Engineer: This site on the urease accessory protein UreE mixes greasy helical surface with charged side chains. How does a minibinder cover one while accommodating the other?

The target sequence: MIRLTRKSDQAVDTGVSLTLTYDQRIRSRLRVLLDDGREAGIFLERGICLRDGDSLISEDGLAVRVRAGDEALSCVRCDDPLLFARACYHLGNRHVALQIGPGRLSYPHDHVLDAMLRGLGLEVGLEQAPFEPEPGAYGAGHHAHDHRHHHDG

The starting binder: SFEREVFPDPEDRERFRRFMRENFGDREELALEVFRAYYDNRREAGLSERAAVEAAMRWLEEVAAQQ

The predicted pose of the binder on its target:
């Protein structure tokens, strides 16, 4: 199993790639398949978010290019600025990672969240696309899962 | 509380909470927000409190059936 232990922001063209969803790109430890079918393990420091085009470096010096894969997203288009703002507020209040553009938003498909937005009067569709959510929700501070009362942003 | 307001009878509240727990599990607080959002939307459209509760319950039953 190839052990990927370091991230580089510089693209290195090796012909070897790894396609990951957003939830996979934010994990520090993960067992994956390279795009050529070889097994690999991701072993990174906590708080690293892999972006499309980043490189991972193996213990043996193999460079692997990260690709942001298509994933199932719920999507909303809304020309009513107030209704659109309410949708973003309700999803953000629930700490849902959102990709936001002019009159458009998307989030990882979730039929219960879809129902919340439909209850507000929005139409919710499905698409397959890379997920590139708004930054800033992912600082080094998501440690509450280890039973500490300490908080960070 | 919202639940006490829309379900003043304690037996109705317990039936509602049991429904939520049985169909949504650890996501029951999100399901409550689904119910509330639909209820408020129906109230803004002019439905009575009783009619809005009934509509929101039907919507939530439809959401549960999509699992």
């Amino acid at each position: 199993m190839i052990r990927l232990t370091r991230k580089s922001d510089q693209a290195v063209d090796t012909g070897v790639s790894l396609t990951l969803t957003y939830d996979q790109r934010i994990r520090s430890r993960l067992r994956v398949l390279l795009d050529d079918g070889r097994e690999a393990g991701i072993f990174l420091e906590r708080g690293i978010c892999l972006r499309d085009g980043d490189s991972l470096i193996s213990e043996d010096g193999l460079a692997v290019r990260v690709r942001a894969g298509d994933e199932a997203l719920s999507c909303v288009r809304c020309d009513d600025p107030l209704l659109f703002a309410r949708a973003c507020y309700h999803l953000g209040n629930r700490h849902v990672a959102l990709q936001i553009g002019p009159g458009r938003l998307s989030y990882p498909h979730d039929h219960v969240l879809d129902a919340m937005l439909r209850g507000l009067g929005l139409e919710v569709g499905l698409e397959q696309a890379p997920f590139e959510p708004e930054p800033g929700a992912y600082g080094a501070g998501h440690h509450a899962h280890d039973h500490r009362h300490h908080h960070d942003g | 509380s919202f639940e006490r307001e829309v379900f003043p009878d304690p037996e109705d509240r317990e039936r509602f909470r049991r429904f939520m727990r049985e169909n949504f599990g650890d996501r029951e607080e999100l399901a409550l927000e689904v119910f509330r959002a639909y209820y408020d939307n129906r109230r803004e459209a002019g439905l009575s409190e009783r009619a809005a509760v009934e509509a929101a319950m039907r919507w939530l039953e439809e959401v549960a059936a999509q699992q």

Analyst: Every structure and outcome here is computed, with no experiment behind it. The binder's third helix lies along target Val112, Leu113, Ala115, Met116, Gly119 and Leu120, and its fourth meets His111, Ala115 and Arg118. Binder Arg27 and Glu33 form salt bridges with target Asp110 and Arg94. Each variant is compared with the template, the best binder so far.

Engineer: In the binder, does phenylalanine in place of Leu30, with isoleucine in place of Val34, help or hurt?

Analyst: It hurts badly, by prediction. Leu30 rests on target Arg94, Val112 and Leu113, and Val34 on Ala115 and Met116. The variant has no reliable placement, so crowding by the larger side chains is only a guess.

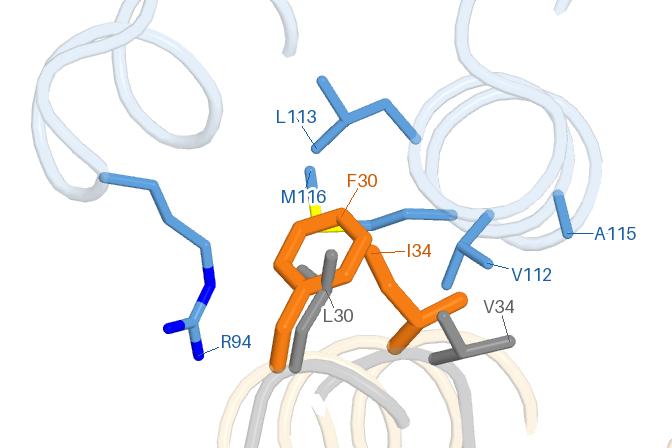
Phe30 and Ile34 overlaid on the earlier pose near target Val112 and Met116, with old side chains gray, new ones orange and target residues blue. Only one of the repeated predictions is pictured each time, with dashes for its possible hydrogen bonds; the text follows the consensus of the predictions, so the two can differ.

Engineer: Is binding preserved, improved or reduced with glutamate in place of Asp26 and isoleucine in place of Val34?

Analyst: Sharply reduced, as modelled, with no convincing pose. Asp26 has no stable target contact. Both variants so far share Ile34, but neither isolates it.

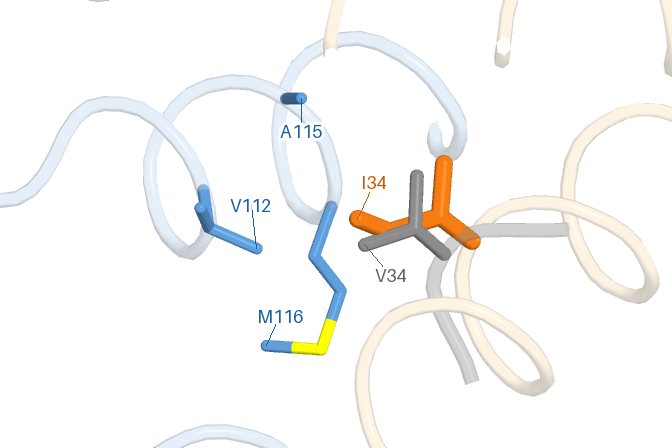
Isoleucine in place of Val34, near target Val112, Ala115 and Met116.

Engineer: Would glutamine in place of Glu33, with serine in place of Ala37, make a stronger or weaker candidate?

Analyst: Neither; the predictions look equivalent. Gln33 gives up the salt bridge to target Arg94 and leans on Met116, while Ser37 keeps alanine's contact with Leu120. That bridge seems dispensable here. The template stays.

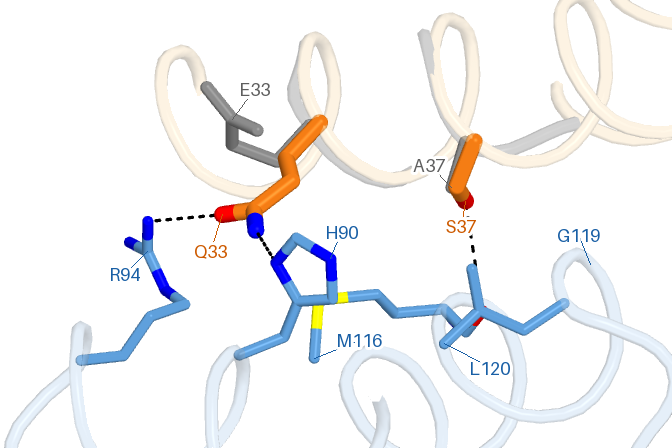
Gln33 and Ser37 near target Arg94, Met116 and Leu120.

Engineer: Is leucine in place of Trp59, with asparagine in place of Gln66, bad news?

Analyst: Yes, predicted binding suffers greatly, and the pose becomes uncertain. Trp59 covers target Ala115 and Arg118 and hydrogen-bonds to the Ala115 backbone; Gln66 meets His111. The smaller replacements may reach too little of that surface.

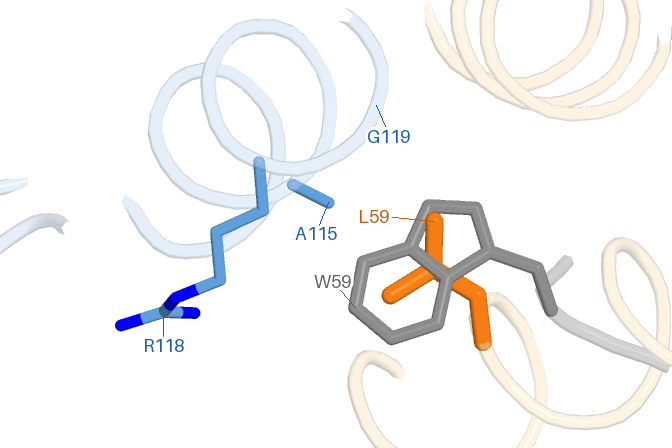
Leucine in place of Trp59, near target Ala115, Arg118 and Gly119.

Engineer: Does aspartate in place of Glu29, with isoleucine in place of Tyr38, help or hurt?

Analyst: It hurts heavily in the prediction, leaving no trustworthy pose. Glu29 only grazes target Arg94, whereas Tyr38 lies on Gly119. Glycine leaves backbone exposed, which a ring may cover better than a branched side chain.

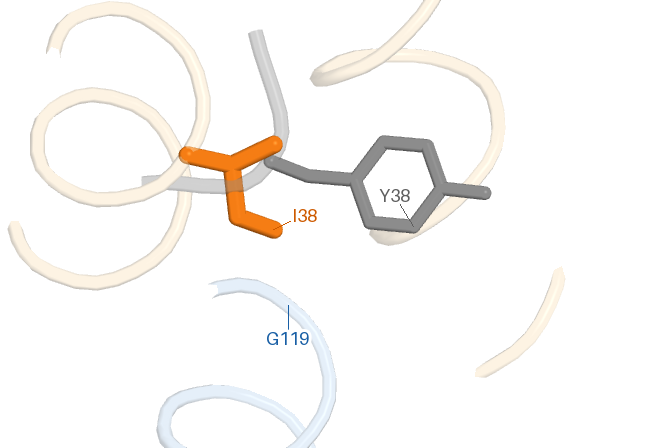
Isoleucine in place of Tyr38, near target Gly119.

Engineer: What happens to binding with isoleucine in place of Leu30 and arginine in place of Ala37?

Analyst: It is predicted to fall steeply, with no settled placement. Isoleucine branches closer to the backbone than leucine, and arginine puts a long, charged side chain where alanine meets target Leu120. Either could spoil the fit.

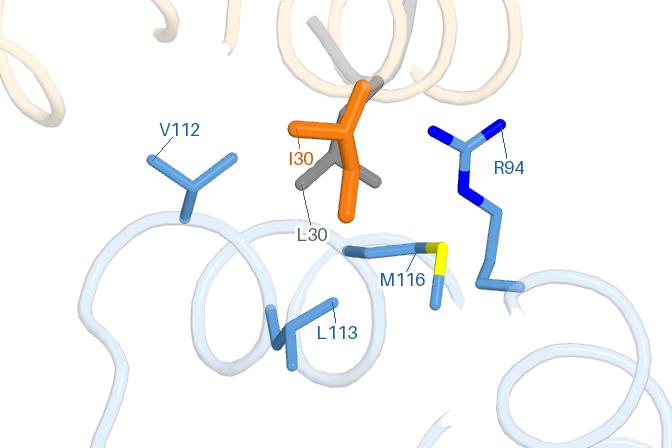
Isoleucine in place of Leu30, near target Arg94, Val112, Leu113 and Met116.

Engineer: Stronger or weaker with lysine in place of Arg27 and proline in place of Glu29?

Analyst: Much weaker, it seems from the model, which finds no dependable pose. Arg27 pairs with target Asp110 and rests on Val112. Lysine keeps the charge but lacks the flat, branched tip, and proline may disturb the third helix.

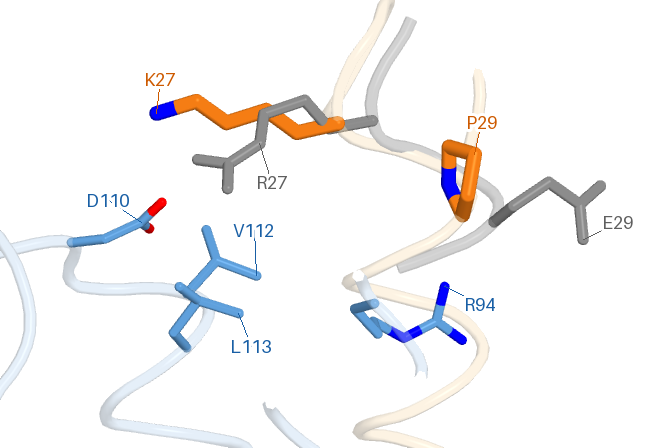
Lys27 and Pro29 overlaid on the earlier pose, near target Arg94, Asp110 and Val112.

Engineer: Does binding suffer with leucine in place of Arg27 and tyrosine in place of Asn41?

Analyst: Yes, severely by prediction, and the docking is unresolved. Leucine cannot form the salt bridge to target Asp110, and tyrosine adds bulk where Asn41 skims Gly119, Leu120 and Gly121. The blame cannot be divided.

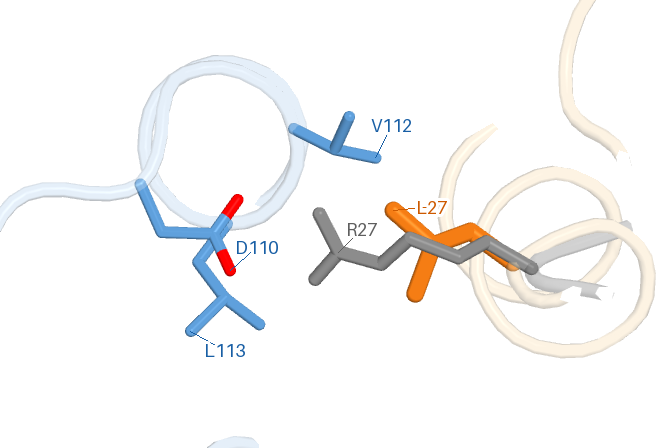
Leu27 overlaid on the earlier pose, near target Asp110, Val112 and Leu113.

Engineer: Does glutamate in place of Asp26, with aspartate in place of Glu29, help or hurt?

Analyst: It helps the predicted binding, and this variant becomes the template. Position 26 still has no lasting target contact and position 29 still brushes Arg94, so contacts don't explain the gain. Each substitution appeared earlier in a poor variant with a different partner.

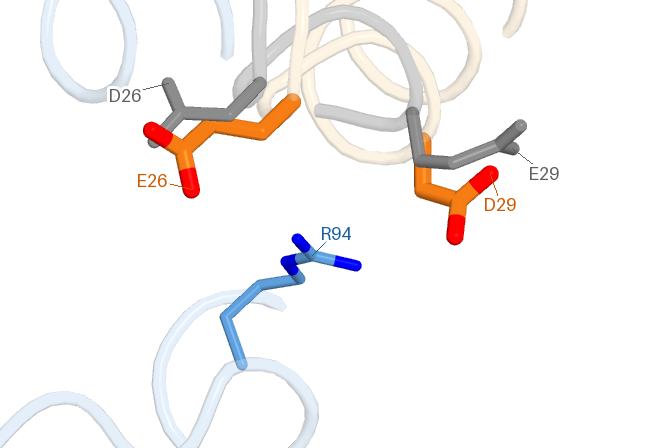
Glu26 and Asp29, with target Arg94.

Engineer: Is binding preserved with aspartate in place of Glu33 and isoleucine in place of Val34?

Analyst: No, it is greatly reduced in the model, with no credible pose. Aspartate shortens the reach toward target Arg94 while isoleucine adds bulk against Ala115 and Met116, but the cause is unclear.

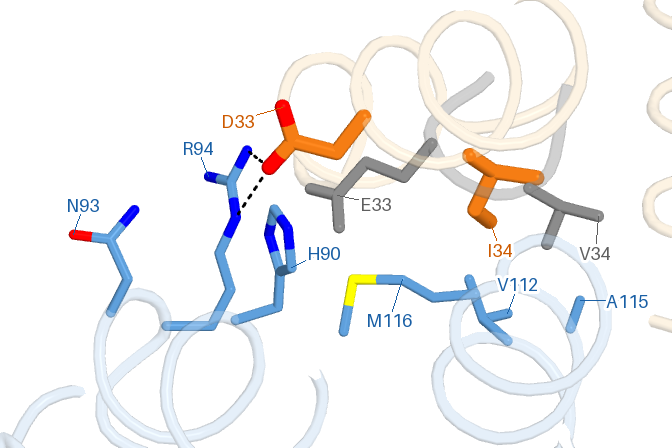
Asp33 and Ile34 near target Arg94, Ala115 and Met116.

Engineer: Would arginine in place of Met20, with phenylalanine in place of Trp59, be stronger or weaker?

Analyst: Stronger, the prediction suggests, and both carry forward. Position 20 has no steady target contact either way. Phe59 keeps target Ala115 but loses the backbone hydrogen bond and Arg118, while binder Phe24 gains contact with Val112. The binder may seat differently, though neither substitution can claim the credit alone.

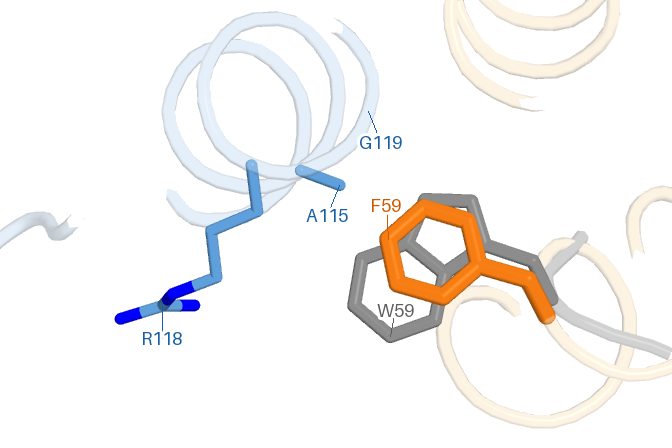
Phenylalanine in place of Trp59, near target Ala115, Arg118 and Gly119.

Engineer: Is leucine in place of Glu33, with glutamine in place of Tyr38, bad for binding?

Analyst: Yes, predicted binding drops far. Leu33 rests on target Met116, as Glu33 does in this template, but Gln38 hardly reaches Gly119, and binder Ala37 loses Leu120. Binder Leu30 gains Met116 and Asn41 hydrogen-bonds to the Gly119 backbone, apparently without making up for the lost cover.

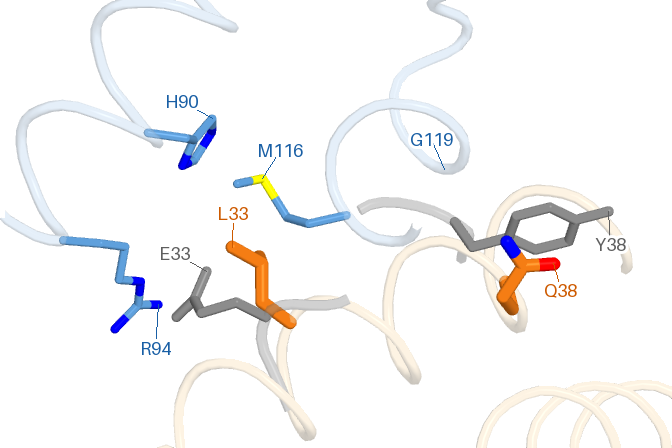
Leu33 and Gln38 near target Arg94, Met116 and Gly119.

Engineer: Does serine in place of Asp29, with glutamate in place of Gln67, help or hurt?

Analyst: Neither, as computed, so the template stays. Asp29 now hydrogen-bonds to target Arg94 through backbone, and Ser29 also makes a hydrogen bond there. Glu67 sits more firmly on His111 than Gln67, to no evident benefit.

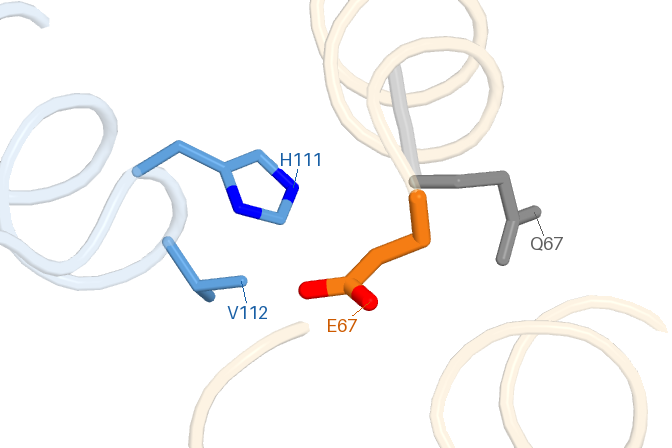
Glutamate in place of Gln67, near target His111 and Val112.

Engineer: How does binding fare with histidine in place of Phe59 and isoleucine in place of Val63?

Analyst: Reduced, in the prediction. Ile63 keeps target Ala115 and adds a backbone hydrogen bond to His111, but His59 scarcely meets Ala115, and binder Tyr38 loses Gly119. A smaller, polar ring may suit this nonpolar spot poorly.

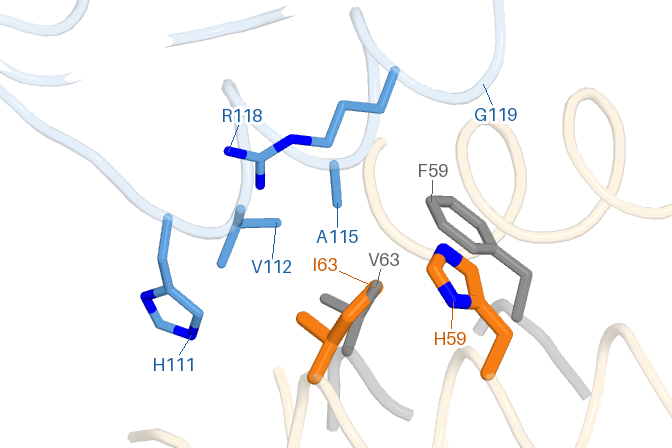
His59 and Ile63 near target His111, Ala115 and Gly119.

Engineer: Stronger or weaker with phenylalanine in place of Ala37 and leucine in place of Val63?

Analyst: Far weaker, by the look of the model. Phe37 extends beyond target Gly119 and Leu120 to His90 and Met116, and Leu63 adds His111 and Val112 to Ala115. Yet binder Phe24 loses Val112. The added bulk may prop the binder out of position.

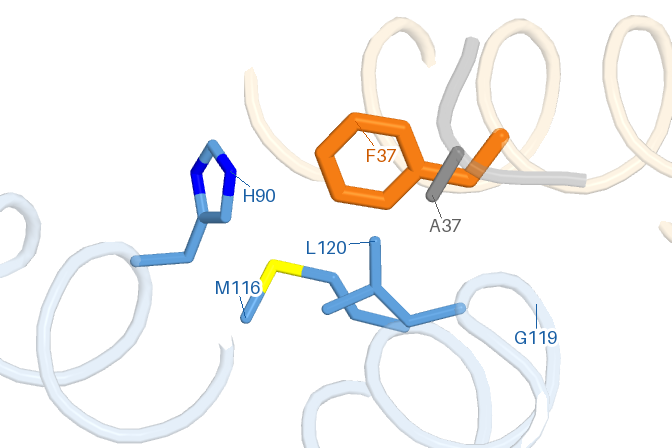
Phenylalanine in place of Ala37, near target His90, Met116, Gly119 and Leu120.

Engineer: Is phenylalanine in place of Leu30, with serine in place of Ala37, bad news?

Analyst: Yes, expected binding suffers badly. Phe30 keeps leucine's contacts and adds target Met116, but Ser37 has only glancing contact with Gly119 and Leu120, where alanine packs. Serine was tolerated earlier, so any cost probably depends on its neighbors.

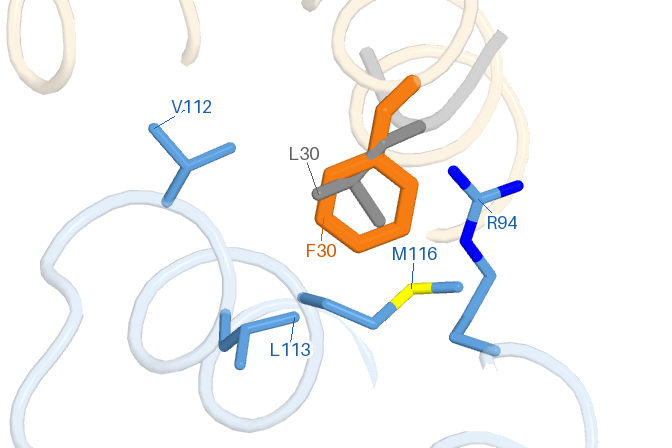
Phenylalanine in place of Leu30, near target Arg94, Val112, Leu113 and Met116.

Engineer: On the current template, does phenylalanine in place of Leu30, with isoleucine in place of Val34, help or hurt?

Analyst: It helps, by prediction, and both join the template. Phe30 adds target Met116, Ile34 holds Ala115 and Met116, and binder Phe59 gains Arg118. This same pair did far worse on the starting binder, so the intervening substitutions at 20, 26, 29 and 59 matter. Perhaps the smaller ring at 59 leaves room.

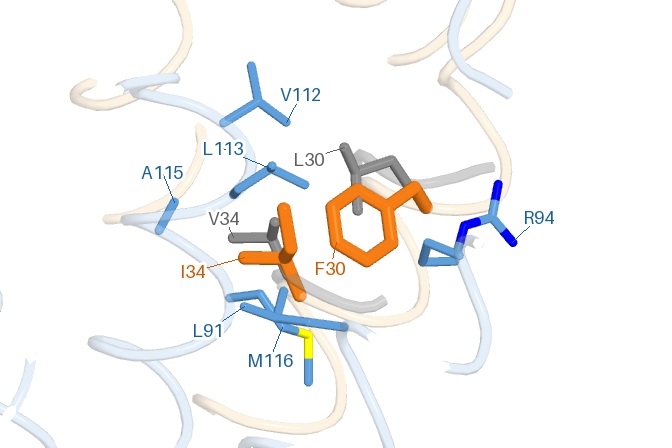
Phe30 and Ile34 near target Arg94, Val112, Leu113, Ala115 and Met116.

Engineer: Is binding preserved, improved or reduced with aspartate in place of Glu33 and arginine in place of Gln67?

Analyst: Preserved, as modelled, and the template stays. Either acid forms a salt bridge with target Arg94 here, and either residue at 67 only skims His111.

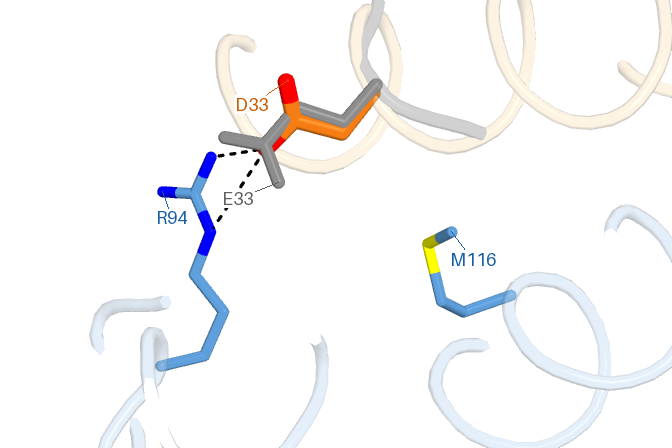
Aspartate in place of Glu33, near target Arg94 and Met116.

Engineer: Which binder comes out best?

Analyst: The one carrying Arg20, Glu26, Asp29, Phe30, Ile34 and Phe59. Its predicted interface is confident and far better than the starting one.

Its sequence: SFEREVFPDPEDRERFRRFRRENFGEREDFALEIFRAYYDNRREAGLSERAAVEAAMRFLEEVAAQQ

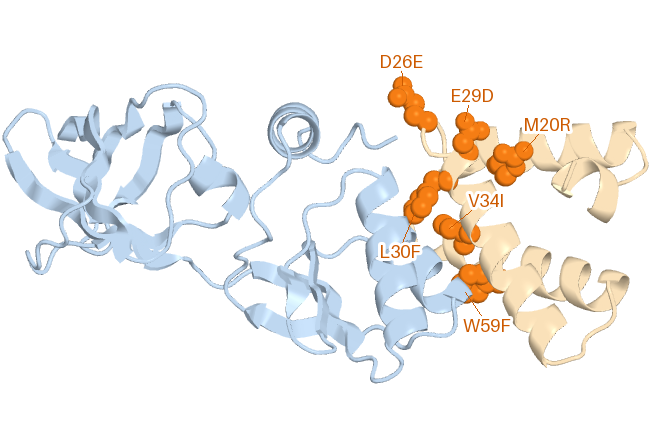
The final complex, with the target pale blue, the binder pale orange and side chains that differ from the start as orange spheres.

Engineer: What does this target want from a binder?

Analyst: The predictions favor a fitted hydrophobic center: binder Phe30 and Ile34 over the target's Val112 to Met116 stretch, Phe59 and Val63 on Ala115, a small Ala37 against Leu120, and aromatic Tyr38 over Gly119. At the rim, they favor Arg27 paired with target Asp110 and Gln66 against His111. Binder position 33 tolerates glutamate, aspartate or glutamine in some settings, and 67 accepts either charge.

They disfavor variants with bulk at 37, leucine or histidine at 59, proline at 29, or loss of Arg27 or Tyr38, though every substitution came with a partner. Larger side chains at 30 and 34 are favored only when the rest of the binder suits them.